Student: The target is a YD repeat-containing protein from Flavobacterium: MKKILLLAAGLAMFMTSCSSDDSSKSASTPVLLTKLIETFEDNSTLTTEYEYSGTKLIRMTDDEGRFEFTYTNDLITQVKYYESNTLLQTETYQYDASGRVTTYIIVDNIDTDWGNRETYTYNSNGTVLINYYYGDAVSQTNFDKTATVTFLNGEVNEFSFSDGQTITYTYDNMNNPFKNVTGFDKINICNQEGSGVFHNVTQEVYTDISENISTTYTYNSNDYPATSVETSFEVTNAQYFYNQ

The starting design is a 94-residue minibinder: MLTIYGDEKKLRLLLINYDNGKTLYVKLKRSSLFSPLSEDDIEEVNDDIAVAVKRLPNGDILLIVMNADDLDNYVEVEIKLSQGRLGRREVELS

Predicted starting complex, target first:
Amino acid sequence: MKKILLLAAGLAMFMTSCSSDDSSKSASTPVLLTKLIETFEDNSTLTTEYEYSGTKLIRMTDDEGRFEFTYTNDLITQVKYYESNTLLQTETYQYDASGRVTTYIIVDNIDTDWGNRETYTYNSNGTVLINYYYGDAVSQTNFDKTATVTFLNGEVNEFSFSDGQTITYTYDNMNNPFKNVTGFDKINICNQEGSGVFHNVTQEVYTDISENISTTYTYNSNDYPATSVETSFEVTNAQYFYNQ
Amino acid sequence: MLTIYGDEKKLRLLLINYDNGKTLYVKLKRSSLFSPLSEDDIEEVNDDIAVAVKRLPNGDILLIVMNADDLDNYVEVEIKLSQGRLGRREVELS
């Protein structure tokens, strides 16, 4: 259910811990985040670089390792995480005929006693039911919990979990750094992500820990974040760099 | 009293001592979160404290806070991460 590879939940790469990189692409290319530099309260940094083929993110590399993305057509089907060319983790995504994600699996390639699975049911009222399972790298059939996801204006509004806890999101009206990245809007509910894909999260409210994460932004001339300040139990500053 | 916060998105744990106003910052390694705990995964936070991080089967974090001079003198702290971010626990330093 949750993991540290919820970093990837963190694939907050997508929203709050995302990285940026410089690019030499021409002006006809959509705006794409190429590099992110995060600076923490102890003055340490985390730098991430993003590499694309067209608008498909194919590789994300930070100070720890790299993520390699595989697509089937315009849908992300696999992400593999490596450190020093050693494969440590594999994520897989399955979709229905309409291109909506139905199954997400993440497994540890080293400690094969660990793996998580999420399944998604799309309800006629516009909500999504998520079932969470855990197990090993081969089979993830141990039921953990459920969540119901609500949406507002096309963005994730709230995760409501079967234990009564919730996560609620608030957004600005500016462009998300990953807005133009192929396939990202199809996987934003996977792996306990809640980040938007069109606008930028300004608040995350967690009921189980009575804590808010608040983020303020400055924007460049294309209305994309140029800098951010995230406030929680520490203050994190970020600088965003784009292909243009 | 030591307040512990975790944020998996940032690969960080903070050990906050409000009595003396100090915060100890621990950088998480992704590799230590995918593998069985080993001595190489132990981070010495200062001369007095070492920590190790282990993943529980349900995805929550097990933090092991050790005496840096005697690694067998430790406490285990389970940190429930709400959707991969923000965990908080209070623990007495040993």
């Amino acid at each position: 259910m949750k993991k540290i590879l919820l970093l990837a939940a963190g694939l907050a790469m997508f929203m709050t811990s995302c990285s940026s990189d410089d690019s030499s692409k021409s002006a006809s290319t959509p705006v794409l985040l190429t590099k992110l530099i995060e600076t923490f309260e102890d003055n340490s940094t985390l730098t991430t670089e993003y590499e694309y083929s067209g608008t498909k993110l194919i590789r994300m590399t930070d100070d720890e390792g790299r993520f390699e993305f595989t697509y089937t057509n315009d849908l992300i089907t696999q992400v593999k995480y490596y450190e020093s060319n050693t494969l440590l983790q594999t994520e897989t995504y399955q979709y229905d005929a309409s291109g909506r994600v139905t199954t997400y699996i993440i497994v540890d390639n080293i400690d094969t006693d660990w793996g998580n699975r999420e399944t998604y049911t799309y309800n006629s009222n516009g909500t999504v039911l998520i079932n969470y399972y855990y197990g090993d790298a081969v089979s993830q059939t141990n039921f953990d919990k459920t969540a119901t996801v609500t949406f507002l204006n096309g963005e994730v509004n709230e995760f409501s979990f079967s234990d009564g806890q919730t996560i609620t999101y608030t957004y600005d009206n500016m462009n998300n750094p990953f807005k133009n990245v192929t396939g990202f809007d199809k996987i934003n509910i996977c792996n306990q992500e809640g980040s938007g894909v069109f606008h930028n999260v300004t608040q995350e409210v967690y009921t189980d820990i009575s804590e808010n994460i608040s983020t303020t932004y400055t924007y460049n001339s294309n209305d994309y974040p140029a800098t951010s300040v995230e406030t929680s139990f520490e203050v994190t500053n970020a600088q965003y760099f784009y292909n243009q | 009293m030591l307040t512990i916060y975790g944020d998996e998105k940032k690969l960080r744990l903070l050990l906050i001592n409000y009595d003396n106003g100090k915060t100890l910052y621990v950088k998480l390694k992704r590799s230590s979160l995918f593998s069985p705990l080993s001595e190489d995964d132990i981070e010495e936070v200062n001369d007095d404290i070492a920590v190790a991080v282990k993943r529980l089967p349900n995805g929550d974090i097990l933090l092991i806070v050790m005496n840096a001079d005697d690694l067998d003198n430790y406490v285990e702290v389970e940190i429930k991460l709400s959707q991969g971010r923000l965990g908080r626990r209070e623990v007495e330093l040993s």

Where do they meet?

Tutor: All structures and binding effects here are predicted, not measured. The site consists of target strands and loops rich in acidic and aromatic residues. Binder K10, R12, R30 and R85 form salt bridges there. Binder Y5, L14 and L86 gather around target F233, while binder F34 rests against target Y81, L88, Q89 and D108. Each step is compared with the working design, the best so far.

Student: The first step is K9A. This binder loop lysine only grazes target L7. What happens?

Tutor: Predicted affinity falls sharply, and the variant has no reliable placement on the target. So faint a contact does not explain the loss.

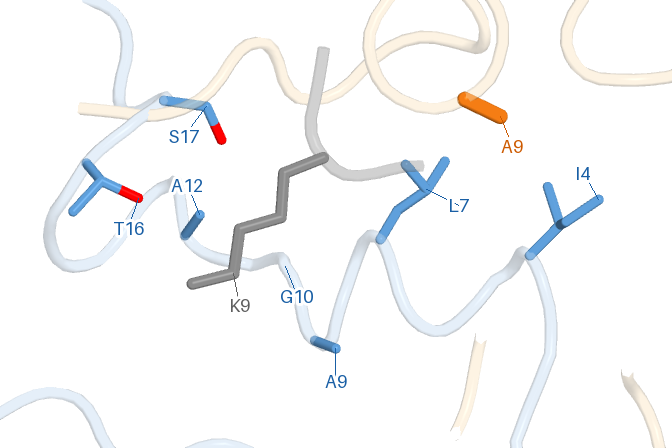
K9A overlaid on the earlier pose near target L7 and G10, with the old side chain gray, the new one orange and target residues blue. The close-ups each come from a single predicted structure, whose polar contacts are dashed; the text follows the consensus of the predictions, so the two can differ.

Student: What about S82H? The loop serine lies against target Y206 and hydrogen-bonds to target D208.

Tutor: It scores far below the working design, and its contacts are uncertain. The larger histidine ring may be unable to reproduce serine's hydrogen bond.

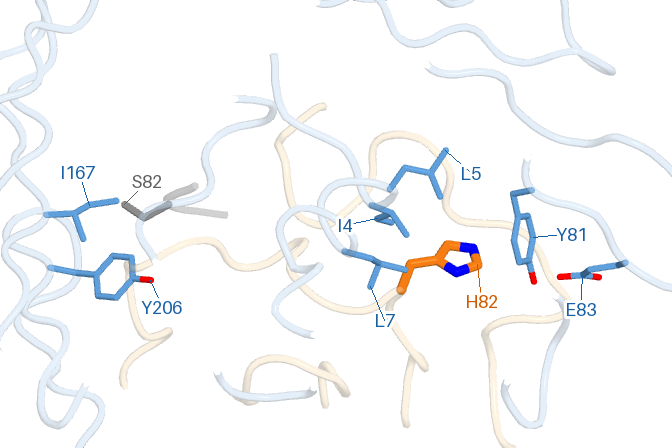
S82H overlaid on the earlier pose, with target I167 and Y206.

Student: And R12Y, in binder strand 2? The arginine touches target F40, pairs with target D42 and E234, and hydrogen-bonds to target S44.

Tutor: This is a much poorer predicted binder, with no dependable pose. Tyrosine has no positive charge, so losing the salt bridges is a likely cause.

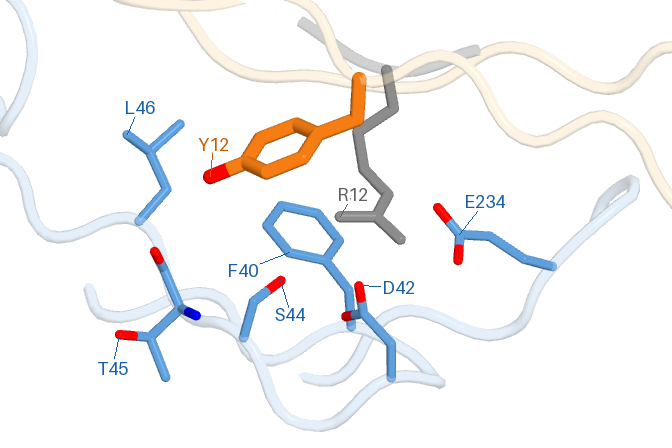
R12Y overlaid on the earlier pose, with target F40, D42, S44 and E234.

Student: How does L56K + S82A fare? L56, in strand 5, brushes target W114, and S82 meets target Y206 and D208.

Tutor: It comes out far behind in the prediction, with its placement unresolved. Both replacements for S82 remove the hydroxyl, which suggests that it matters, but L56K could also be responsible.

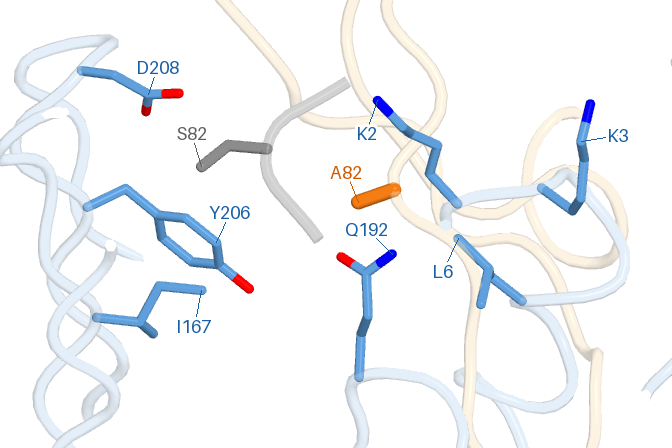
S82A overlaid on the earlier pose, with target Y206 and D208.

Student: K9Y puts a ring where the lysine skims target L7. What follows?

Tutor: Predicted affinity falls a long way, and no trustworthy complex emerges. Alanine and tyrosine both remove a positive charge, but the contacts show no role for that charge.

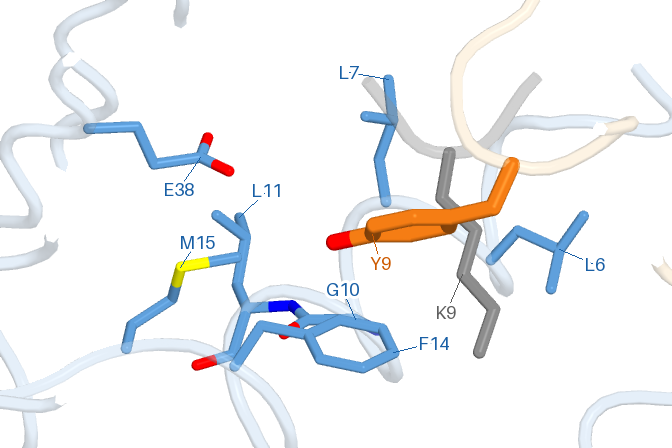
K9Y with target L6, L7, G10 and L11.

Student: What of L11I + K29R? L11 in strand 2 and K29 in a loop each make slight contact with target E64.

Tutor: The pair scores far below the working design and cannot be placed with confidence. Both substitutions are conservative, and the contacts do not reveal which matters or why.

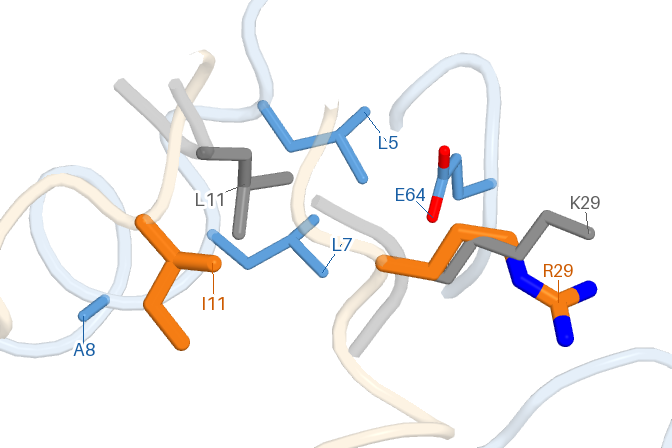
L11I + K29R with target L5, L7, A8 and E64.

Student: Next is Y5F + L11N. Y5, in strand 1, leans on target F233, while L11 just reaches target E64.

Tutor: That gives a far poorer predicted binder, with uncertain geometry. Y5F removes a hydroxyl, and L11N makes a hydrophobic strand position polar. Either could contribute.

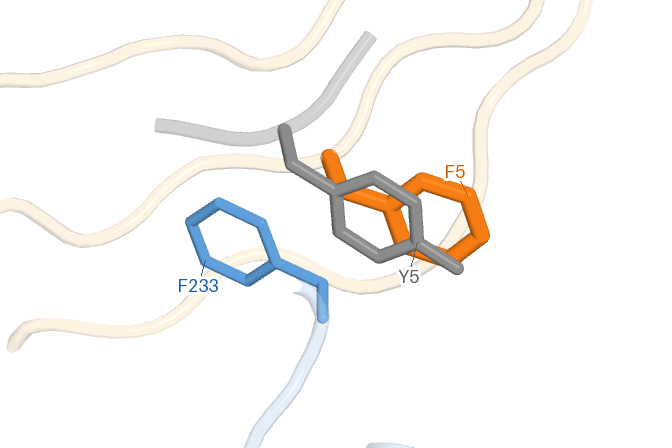
Y5F beside target F233.

Student: And N58D, at a loop position with no lasting target contact?

Tutor: Predicted affinity falls steeply, leaving no reliable pose. Added negative charge may be unwelcome near an acidic target, though no contact establishes this.

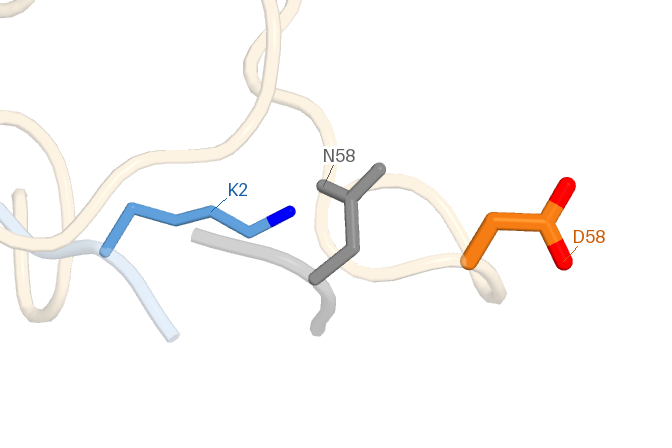
N58D overlaid on the earlier pose, with target K2.

Student: How about K9R + F34L? K9 grazes target L7, and loop residue F34 sits against target Y81, L88, Q89 and D108.

Tutor: It comes out far behind in the prediction, so the start remains the working design. The new contacts are unclear. Leucine may cover that patch less well than a ring, but other substitutions at position 9 cause large losses alone, so F34L cannot be singled out.

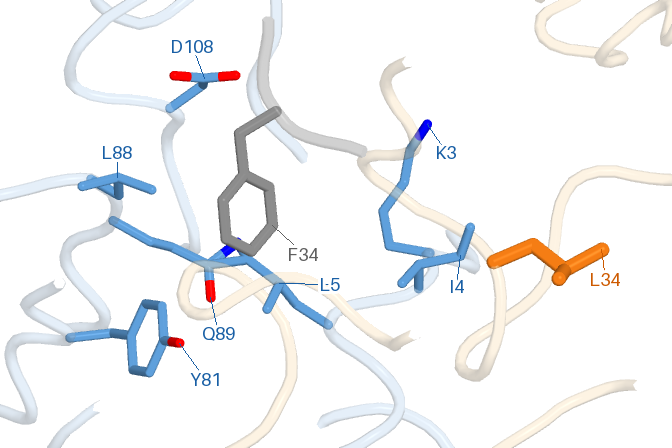
F34L overlaid on the earlier pose, with target Y81, L88, Q89 and D108.

Student: What does L14K do? This strand 2 leucine rests on target F233 and E234.

Tutor: Predicted affinity rises, and this becomes the working design. K14 still lies against target F233, but also hydrogen-bonds to its backbone and forms a salt bridge with target E41. Lysine probably suits the spot because its carbon chain can cover the ring while its charged tip reaches polar partners. The pose shifts too: binder R30 settles against target E64, and binder R85 loses its salt bridge to target E204.

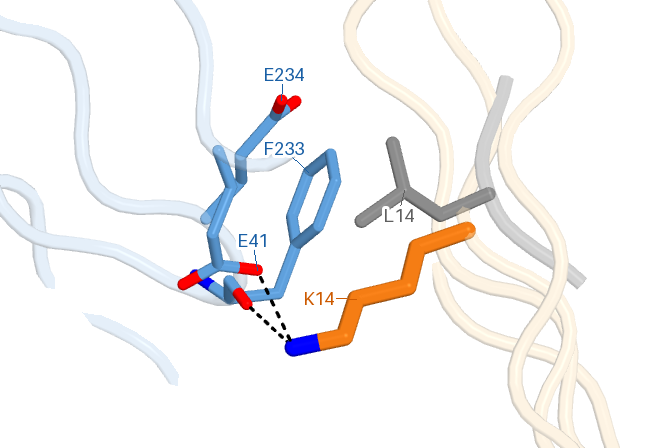
L14K with target E41, F233 and E234.

Student: What about K9A in this background, where K9 lies against target G10?

Tutor: It scores about level with the working design and is not kept. Binder A9 only brushes target A8, and binder E8 gains contact with target I4. The same substitution is very costly in the starting design, so its effect depends on context. Perhaps K14 anchors the interface enough to tolerate it.

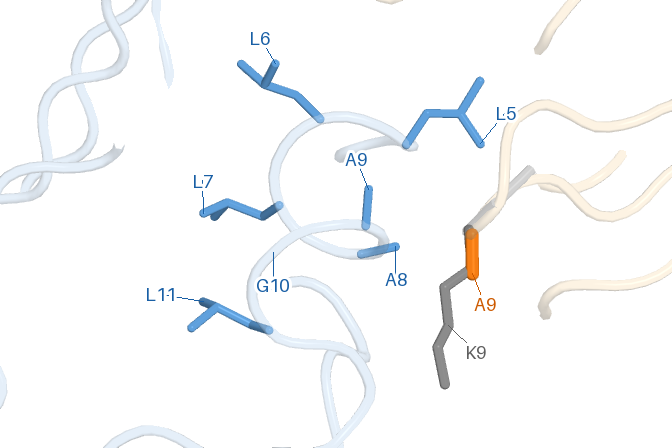
K9A with target L7, A8 and G10.

Student: And K9A + L81R? K9 touches target G10, and loop residue L81 scarcely reaches target K2.

Tutor: This is a better predicted binder, and both substitutions are carried forward. Binder A9 has no persistent contact, while R81 hydrogen-bonds to target N191. Since K9A alone changes little, the gain probably comes from arginine reaching a polar partner that leucine cannot bond with. Elsewhere, binder K10 trades target E230 and T236 for E38, binder F34 adds target I110, and binder S82 replaces Q83 against target F161.

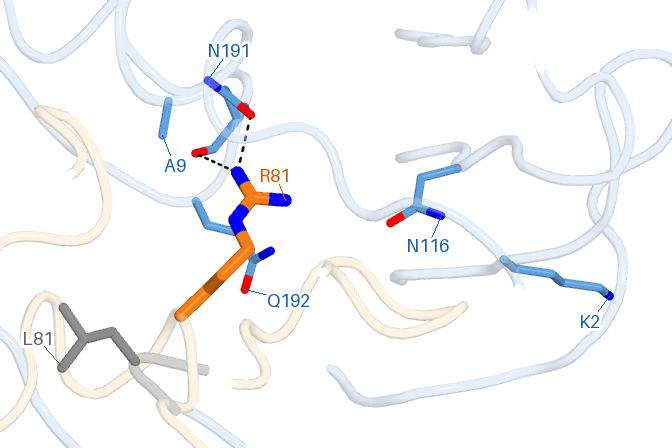
L81R with target K2, N191 and Q192.

Student: What happens with E8F? This loop glutamate has no stable partner on the target.

Tutor: It comes out ahead in the prediction and joins the working design. Binder F8 and I61 both now touch target M1. Binder K10 returns to target E230 and T236, leaving E38 and F40. Hydrophobic contact with methionine may help, as may removing a negative charge, and this step cannot separate the two.

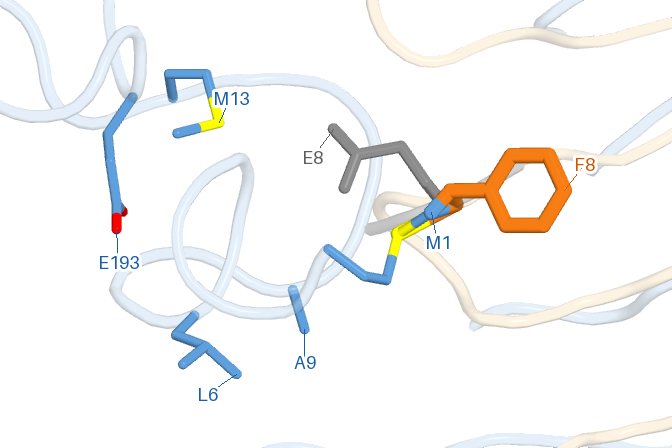
E8F with target M1, L6 and A9.

Student: How does G6W do? The strand 1 glycine makes only glancing contact with target F233.

Tutor: Predicted affinity is essentially unchanged, so G6 stays. Despite its size, tryptophan also just skims target F233, which may be why it adds little. Binder K10, R30 and R88 gain contacts with target T236, F67 and S210, respectively, without evident benefit.

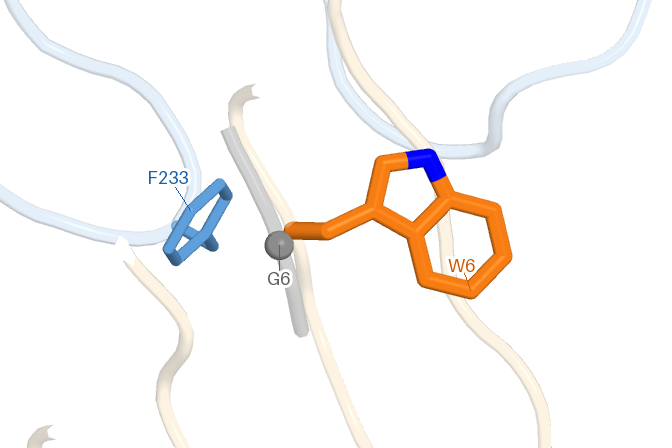
G6W beside target F233.

Student: And N46S, in strand 4, where the asparagine makes no sustained target contact?

Tutor: It scores about the same as the working design and is not adopted. Serine does not engage the target either, which fits the result. Binder R81 is no longer close to the like charge of target K3, but no gain follows.

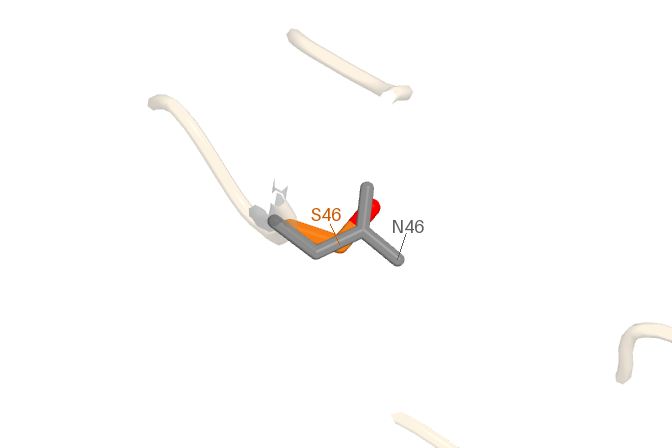
N46S, with no target residue near enough to draw.

Student: Which design is best overall?

Tutor: The one carrying E8F + K9A + L14K + L81R. It is a far better predicted binder than the start, and its interface is modelled with confidence.

Its sequence is: MLTIYGDFAKLRLKLINYDNGKTLYVKLKRSSLFSPLSEDDIEEVNDDIAVAVKRLPNGDILLIVMNADDLDNYVEVEIKRSQGRLGRREVELS

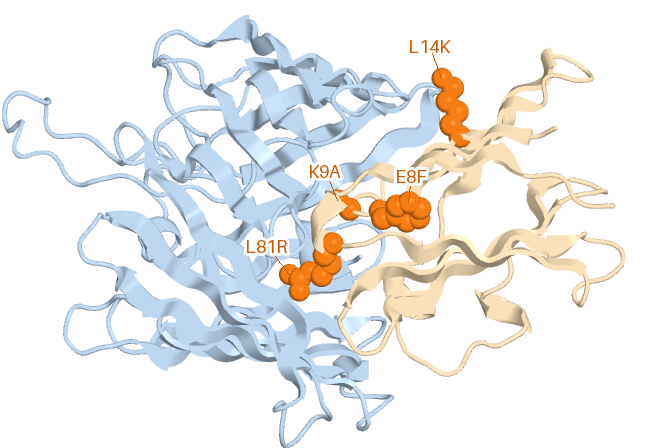
The final complex, with the target pale blue, the binder pale orange and the side chains that differ from the start as orange spheres.

Student: So what does this target want from a binder?

Tutor: The predictions favor long, positively charged side chains that reach acidic or polar partners: binder R12 at target D42 and E234, K14 at target E41, and R81 at target N191 and, in the final complex, E118. They also favor phenylalanine over glutamate at binder position 8, beside target M1.

Binder Y5 and L86 supply packing around target F233, and F34 covers the patch at target Y81, while binder K10, R30, R55 and R85 add salt bridges. No step isolates these residues, so their support is mainly structural.

The predictions argue against tyrosine at binder position 12, histidine in place of serine at 82, and aspartate at 58, and they show no reward for G6W or N46S. Those losses all occur in the starting design, however, and K9A shows that a penalty there can disappear once the interface changes.